# Nanobody mutations against an archaeal GIY-YIG nuclease family protein

The target is a GIY-YIG nuclease family protein from Candidatus Bathyarchaeota archaeon.

Target sequence: MKKKFVYIHISSLGDDVRIVSVSSTLPNAMGKTAKFMERHELDKGYRLNAIEKWEQNSESELPEEIWEYKFTRIDKPKRWVSSKEKRQLTS

Starting nanobody, numbered sequentially along the chain: QVQLQESGGGLVQAGGSLRLSCAASGNIFFGYQIGWYRQAPGKEREFVAGITRVIPKYADSVKGRFTISRDNAKNTVYLQMNSLKPEDTAVYYCAATNLMTMERYWGQGTQVTVSS

This is the structural model for those sequences.
Amino acid sequence: MKKKFVYIHISSLGDDVRIVSVSSTLPNAMGKTAKFMERHELDKGYRLNAIEKWEQNSESELPEEIWEYKFTRIDKPKRWVSSKEKRQLTS
Amino acid sequence: QVQLQESGGGLVQAGGSLRLSCAASGNIFFGYQIGWYRQAPGKEREFVAGITRVIPKYADSVKGRFTISRDNAKNTVYLQMNSLKPEDTAVYYCAATNLMTMERYWGQGTQVTVSS
């Protein structure tokens, strides 16, 4: 039986931590997140955004993968960084 | 680095309740999964309950009896344990897992003993 996944956009601003959208694909989750960030432009310096990939019907305690929308270089704009990506923060 | 301190363990009769607390000295707000694990003598440490940001997960053996919650303002995670059974007797550990790196930090543990 083929594994099925959901992609959950979670937003955090101070104590306000919530699920903003649920999508069946990563591109759709990222697109919805981009629209959400446009609507919340005034908060963008403080608001954190992540996408969690969860396997449906799994007993797993952790998501399969996550993405955080963040800086990885001071001179580059924010981008999606995957938990499975080998980051080059020190290079 | 995250430092964790469990509290709330003790001796309780079967059918009773306890609430465990896991207080963190570091910022565990957004980037961490916080989990409870338990280890009985002679057994492997097993997952009990965890919460990433707002999504709780439970081991089958505790579903319906245990509830995990978090208080971001106090930087604390709780495990409410109801309908306790002698088989719940164990040292309970809190752990914080960085969701981006999978590094895990453990507390010292708190003993829970359920008498029949």
């Amino acid at each position: 039986m083929k594994k099925k996944f959901v992609y959950i956009h979670i937003s955090s601003l101070g104590d306000d931590v919530r699920i903003v959208s649920v999508s069946s694909t990563l591109p759709n989750a990222m697109g919805k997140t981009a629209k959400f960030m446009e609507r919340h432009e005034l908060d963008k310096g403080y608001r954190l955004n992540a996408i969690e990939k969860w396997e449906q019907n799994s007993e797993s305690e952790l998501p399969e993968e996550i993405w955080e929308y963040k800086f990885t270089r001071i001179d580059k704009p924010k981008r999606w960084v995957s938990s499975k990506e080998k980051r080059q923060l020190t290079s | 680095q995250v430092q964790l301190q469990e509290s709330g363990g003790g001796l309780v009769q079967a059918g009773g309740s306890l609430r465990l607390s896991c207080a963190a000295s570091g910022n565990i707000f957004f980037g961490y999964q916080i989990g409870w694990y338990r280890q009985a003598p002679g057994k492997e440490r097993e997952f009990v309950a965890g919460i990433t940001r707002v999504i709780p997960k439970y081991a089958d053996s505790v579903k319906g009896r245990f509830t995990i919650s978090r208080d971001n303002a106090k930087n604390t995670v709780y495990l409410q344990m109801n309908s306790l059974k002698p088989e719940d007797t164990a040292v309970y550990y809190c752990a914080a897992t960085n969701l981006m790196t999978m590094e895990r930090y453990w507390g010292q543990g708190t003993q829970v003993t359920v008498s029949s």

All structures and binding effects described here are predicted by computation, not measured.

## Nonpolar contacts of the three CDRs

The first mutant, V54A, shortens a CDR2 valine that rests against target Val17 and Ile19. Its predicted binding parallels that of the starting design, which is kept. Ala54 only grazes target Ile10, Val17 and Ile19, and binder Phe30 loses contact with target Ala50. The valine's extra carbons seem to contribute little in this setting.

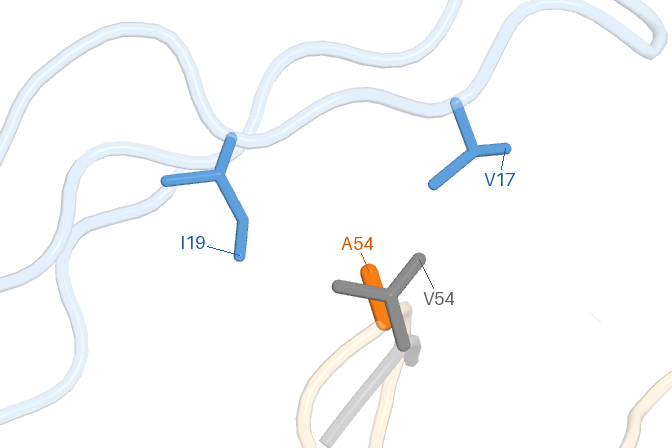
V54A beside target Val17 and Ile19, with the old side chain in gray, the new one in orange and target residues in blue. Throughout, dashed lines are the polar contacts of just the one model drawn; only those that persist from model to model count as bonds in the text.

G31R and L99A together replace a CDR1 glycine that brushes target Glu68 and a CDR3 leucine lying on target Pro63 and Ile66. Compared with the starting design, predicted binding is weaker. The mutant has no reliable placement on the target. Arginine may crowd the interface, or alanine may leave a hydrophobic patch uncovered, but the two effects cannot be separated.

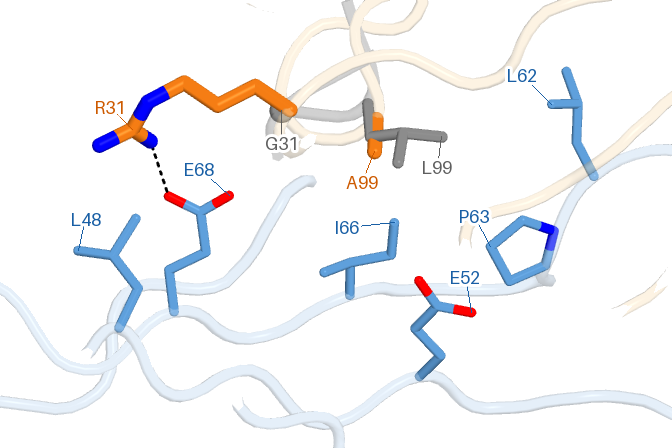
L99A and G31R, with target residues including Pro63, Ile66 and Glu68.

M100L alters a CDR3 methionine that spans target Ile66, Glu68, Val81 and Ser83. Engineered into the starting design, it preserves predicted binding and is not carried forward. Leu100 keeps most of these partners, exchanging Val81 for Lys86, which suggests that an aliphatic side chain of similar size can do the same job.

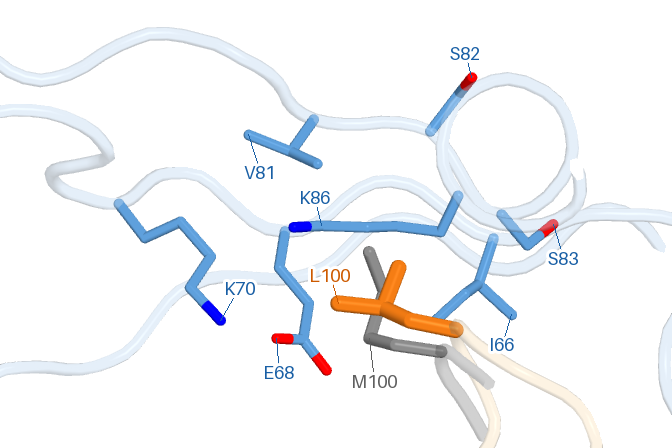
M100L among target Ile66, Glu68, Val81, Ser83 and Lys86.

M102V shortens another CDR3 methionine, which leans on target Leu62. The mutant's computed binding matches that of the starting design. Val102 only skims target Leu62 and Arg87. Elsewhere, binder Asn72 meets target Asp15, and the backbone of binder Met100 hydrogen-bonds to target Arg87, possibly offsetting the lost packing. Met102 stays.

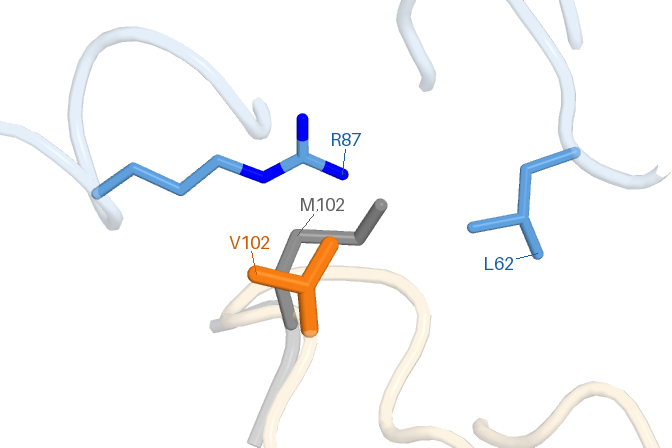
M102V near target Leu62 and Arg87.

F30I removes a CDR1 aromatic ring that covers target Ser12, Leu48, Asn49 and Ala50. The mutant and the starting design are equivalent in predicted binding. Ile30 retains only the contact with Ser12, so the contacts do not explain why the change costs so little. Phe30 is retained.

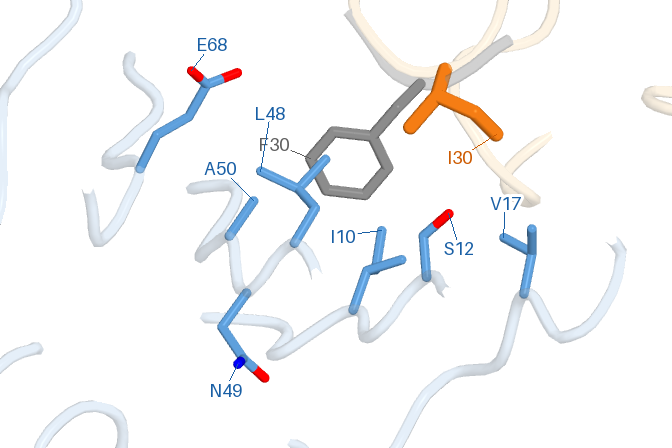
F30I facing target Ser12, Leu48, Asn49 and Ala50.

L99M puts an unbranched side chain in place of the binder leucine on target Pro63 and Ile66. Introduced into the starting design, it leaves modelled binding about the same and is not adopted. Met99 covers the same residues, and its backbone hydrogen-bonds to target Arg87. Either side chain appears to suit this nonpolar patch.

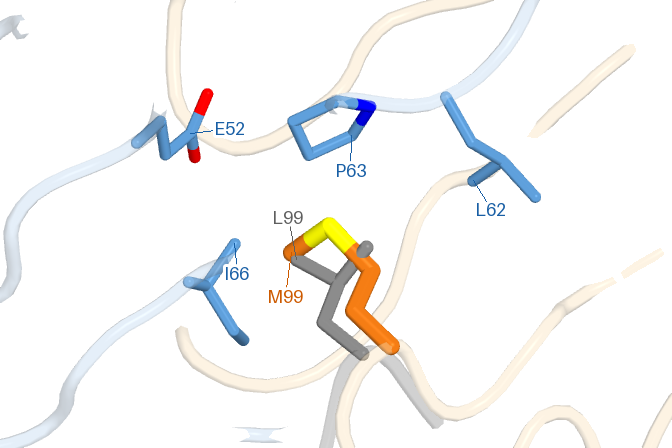
L99M beside target Leu62, Pro63 and Ile66.

## CDR2 and its neighboring contacts

R53A truncates a CDR2 arginine that lies against target Ile10 and forms salt bridges with target Glu52 and Glu68. In predicted binding, the mutant far outperforms the starting design and becomes the best design so far. Ala53 makes only light contact with target Ile10, Val17 and Glu52. Binder Asn72 gains a hydrogen bond to the backbone of target Asp15, while binder Val54 leaves target Val17. The salt bridges may not have repaid the cost of fitting a long, charged side chain against a partly hydrophobic surface.

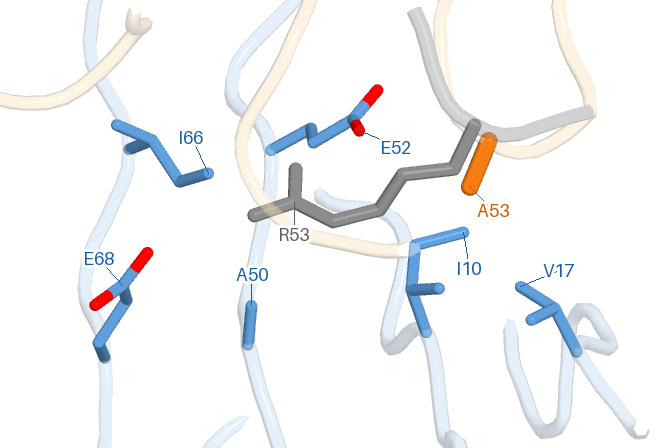
R53A with target Ile10, Val17, Glu52 and Glu68.

V54M and M100P change the binder valine on target Ile19 and the methionine on target Glu68, Val81 and Ser83. Relative to the best design so far, predicted binding is much weaker. Met54 reaches target Ile10, Val17, Arg18 and Ile19, but Pro100 meets only Lys86, and binder Asn72 loses its hydrogen bond. Proline may distort CDR3, or methionine may crowd CDR2; neither can be singled out.

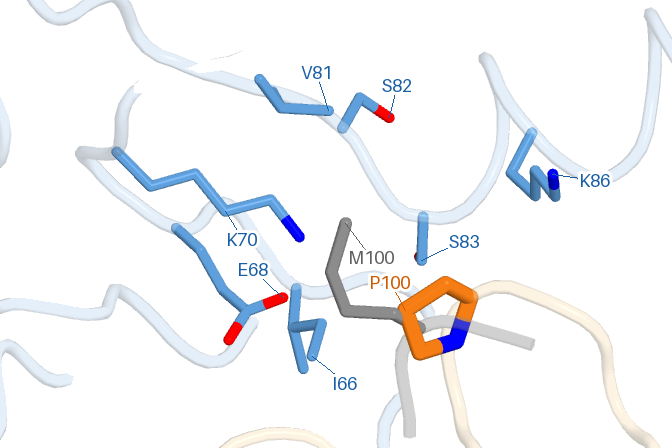
M100P with target Ile66, Glu68, Val81, Ser83 and Lys86.

K57R replaces a CDR2 lysine that contacts target Trp54 and Glu61 and hydrogen-bonds to the backbone of target Ser58. Engineered into the best design so far, it greatly loosens predicted binding. The nanobody adopts a different pose, with Arg57 against target Ser12 and Leu48 and hydrogen-bonded to Ser12 and the Tyr46 backbone. Positive charge alone is evidently insufficient, perhaps because the broad guanidinium group fits poorly in the lysine's site.

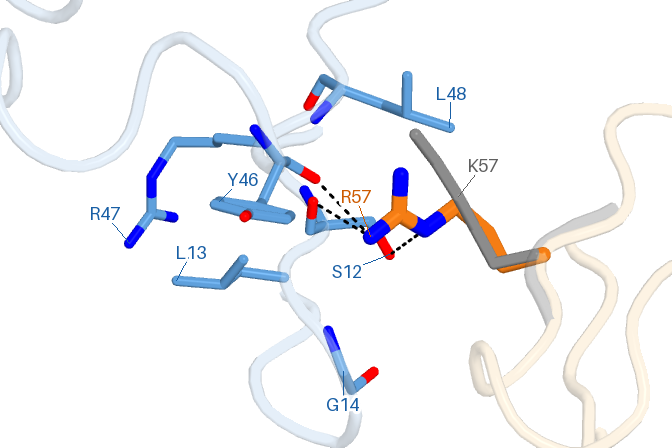
K57R near target Ser12, Tyr46 and Leu48, with the old binder laid onto the new pose.

P56T and Y58V alter CDR2 residues that have no persistent contact with the target. The mutant's computed binding outperforms that of the best design so far, and both mutations are carried forward. Neither new residue contacts the target steadily either. Binder Val54 shifts from target Ile19 to Ile8 and Trp54, binder Lys57 meets target Glu59, and binder Tyr37 lets go of target Glu61. The pair probably acts indirectly by reshaping the loop, and neither mutation can take sole credit.

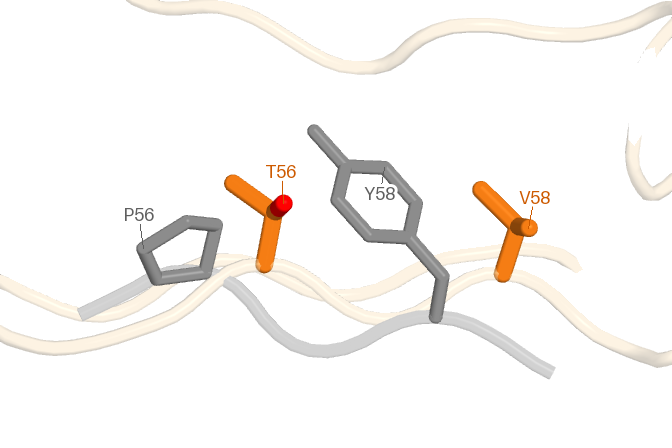
Y58V and P56T, with no target residue close enough to be drawn.

A53Y places a large ring at the binder alanine that now sits on target Ile10. Against the best design so far, modelled binding is weaker. Tyr53 lies along target Val17, Arg18 and Ile19 and hydrogen-bonds to the Val17 backbone, but binder Asn72 loses its packing on target Asp15, and binder Met100 leaves target Ser82. Since alanine surpasses both arginine and tyrosine, bulk here probably hinders the fit of the surrounding interface.

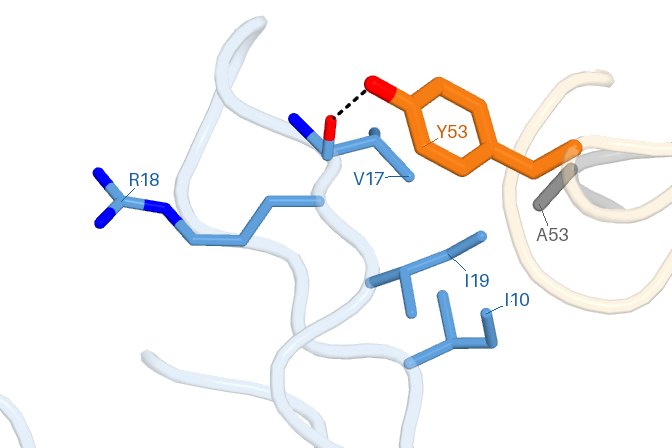
A53Y with target Ile10, Val17, Arg18 and Ile19.

V54A is tried again, with the binder valine now against target Ile8 and Trp54. Introduced into the best design so far, it tightens predicted binding and is carried forward. Ala54 nestles against target Ile8, Ile10 and Glu52. Binder Thr52 gains a hydrogen bond to target Glu52, binder Ile55 reaches target Ile8, and binder Tyr37 again bonds to target Glu61. Binder Lys57 gives up target Glu59, including a salt bridge, and Glu61. The smaller residue may let the altered loop settle closer, which would explain why the same mutation was neutral before CDR2 changed.

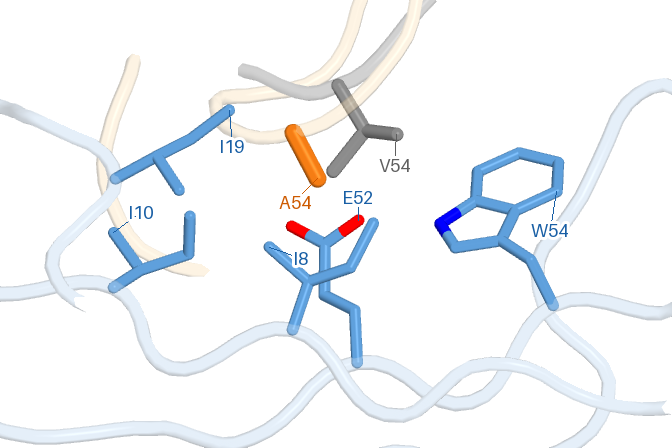
V54A among target Ile8, Ile10, Ile19, Glu52 and Trp54.

## Around the target's Glu52–Glu68 segment and Asp15 loop

K57Y and R104S replace the binder lysine that lies on target Trp54 and bonds to the Ser58 and Ser60 backbones, along with a CDR3 arginine that grazes target Glu61 and Leu62. The mutant's predicted binding falls far below that of the best design so far. No dependable pose emerges. Both mutations remove positive charge near an acidic loop, and either could be responsible.

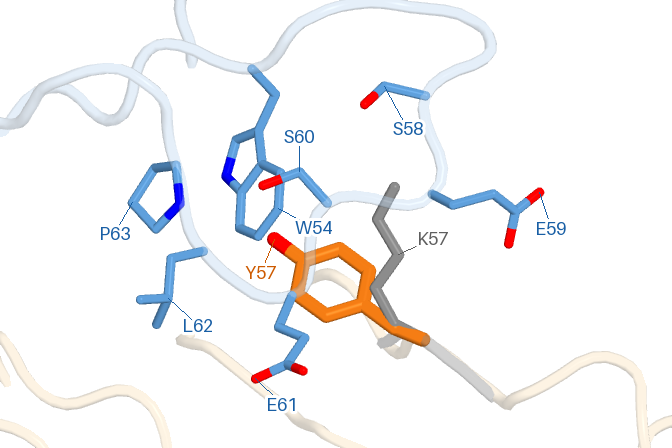
K57Y near target Trp54, Ser58, Ser60 and Glu61, with the mutant laid onto the earlier design's pose.

T52V and R104Y change the CDR2 threonine that bonds to target Glu52 and touches Trp54, and the binder arginine beside target Glu61 and Leu62. Compared with the best design so far, computed binding is much weaker. The mutant's position on the target is uncertain. A hydroxyl and a charge disappear together, so this mutant cannot show which matters more.

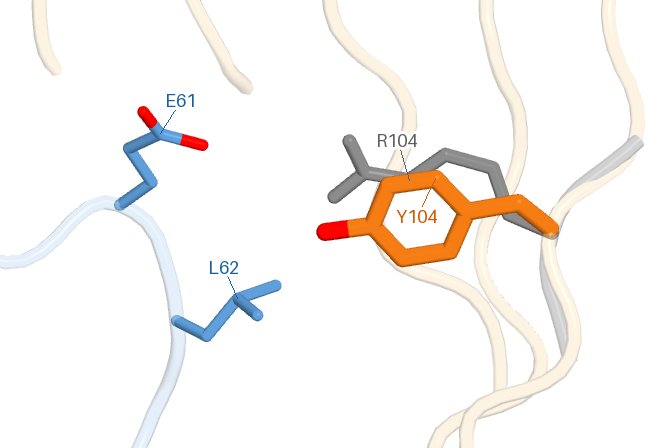
R104Y near target Glu61 and Leu62, with the mutant laid onto the earlier design's pose.

L99Y enlarges the CDR3 leucine on target Pro63 and Ile66. Engineered into the best design so far, it sharply loosens predicted binding. Tyr99 keeps those partners and adds target Leu62, while binder Lys57 and Met100 also gain contacts. However, binder Thr52 loses its bond to target Glu52, and binder Ala54 leaves target Ile10 and Glu52. The ring may pry CDR2 away in a manner that the slimmer methionine does not.

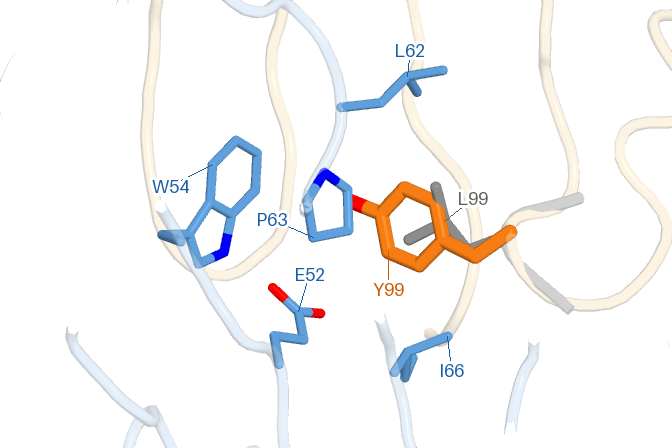
L99Y with target Glu52, Trp54, Leu62, Pro63 and Ile66.

G31D and R104E put acids at the binder glycine that skims target Ile66 and Glu68 and at the arginine near target Glu61 and Leu62. In modelled binding, the mutant underperforms the best design so far by a wide margin. It cannot be placed with confidence. Each new carboxylate would lie near a target glutamate, so repulsion is plausible at either site.

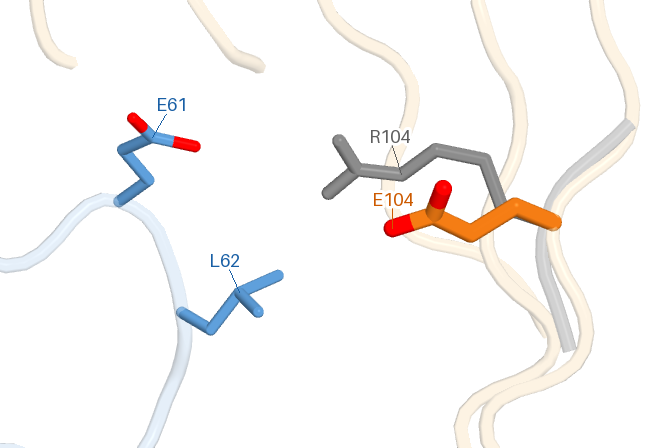
R104E near target Glu61 and Leu62, with the mutant laid onto the earlier design's pose.

R104L alone exchanges the binder arginine, with its light contact on target Glu61 and Leu62, for a hydrophobic residue. Relative to the best design so far, predicted binding is far weaker. Again there is no trustworthy pose, as with every mutant lacking Arg104. Its slight contacts do not explain this sensitivity, but its charge may attract the target's acidic loop from a distance.

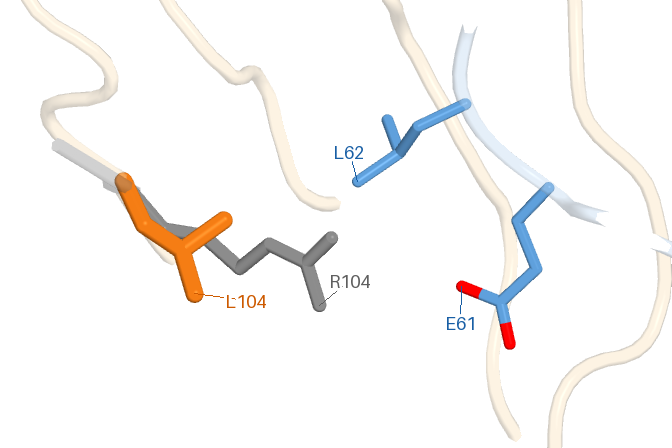
R104L near target Glu61 and Leu62, with the mutant laid onto the earlier design's pose.

F29L replaces a CDR1 phenylalanine that now only brushes target Val17. Introduced into the best design so far, it preserves predicted binding and is not adopted. Leu29 rests against target Asp15 and Val17, suggesting that this site accepts either hydrophobic side chain.

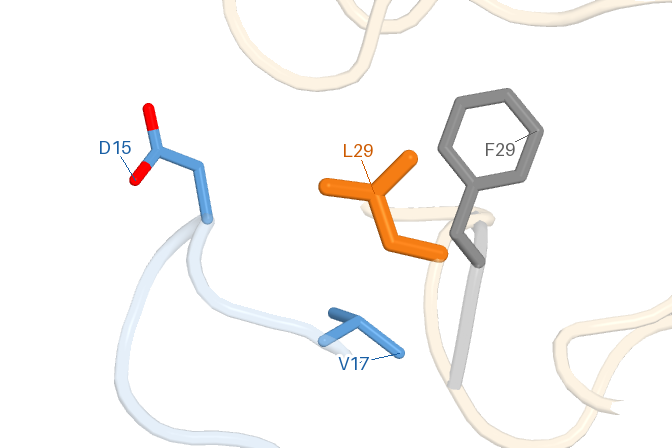
F29L beside target Asp15 and Val17.

T52V alone swaps a hydroxyl for a methyl on the binder threonine that bonds to target Glu52 and touches Trp54. The mutant's computed binding falls well short of the best design so far. Val52 still contacts Trp54, but the hydrogen bond is gone, and binder Ala54 loses target Ile8, Ile10 and Glu52. Because valine and threonine are similar in shape, the hydroxyl probably holds this part of CDR2 in place.

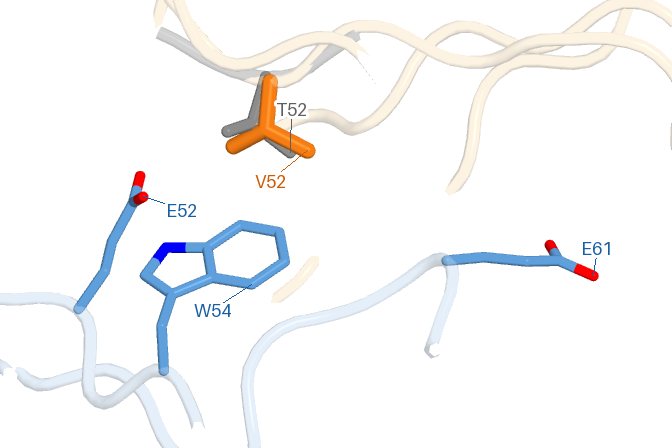
T52V with target Glu52, Trp54 and Glu61.

## The complete interface

The best design overall carries R53A, V54A, P56T and Y58V. It has a confidently modelled interface and is predicted to bind far better than the starting nanobody.

Final sequence: QVQLQESGGGLVQAGGSLRLSCAASGNIFFGYQIGWYRQAPGKEREFVAGITAAITKVADSVKGRFTISRDNAKNTVYLQMNSLKPEDTAVYYCAATNLMTMERYWGQGTQVTVSS

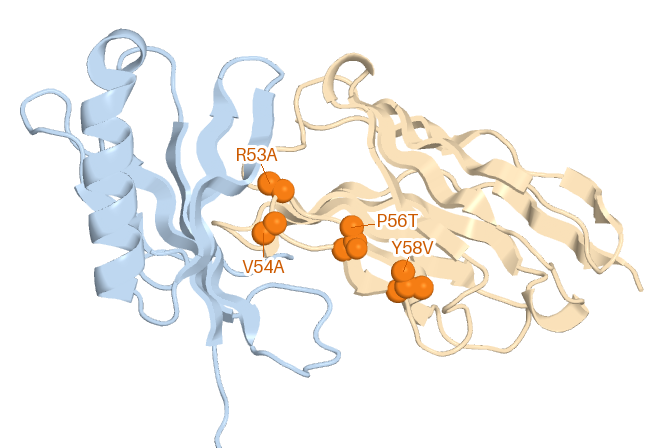
The whole final complex, with the target in pale blue, the binder in pale orange and side chains that differ from the start as orange spheres.

The predictions favor a compact CDR2 against the target strands bearing Ile8, Ile10, Glu52 and Trp54. This means small side chains at binder positions 53 and 54, a threonine hydroxyl at 52 for target Glu52, and Ile55 against target Ile8 and Trp54. Binder Thr56 and Val58 help as a pair, apparently indirectly. Near the target's acidic Ser58–Glu61 loop, the models favor binder Lys57 and Arg104, with framework Tyr37 and Phe47 meeting target Glu61.

In CDR3, medium aliphatic residues suit the surface from target Pro63 and Ile66 to Val81, with leucine or methionine accepted at binder positions 99 and 100. Binder positions 29, 30 and 102 tolerate the smaller hydrophobic residues tried.

The predictions argue against bulk at binder position 53, tyrosine at 99, arginine at 57, and loss of the Thr52 hydroxyl or of Arg104. Charges at binder position 31 and proline at 100 are suspect, though tested only in combination. Extra contacts, even salt bridges, are not favored when they appear to come at the expense of a close CDR2 fit.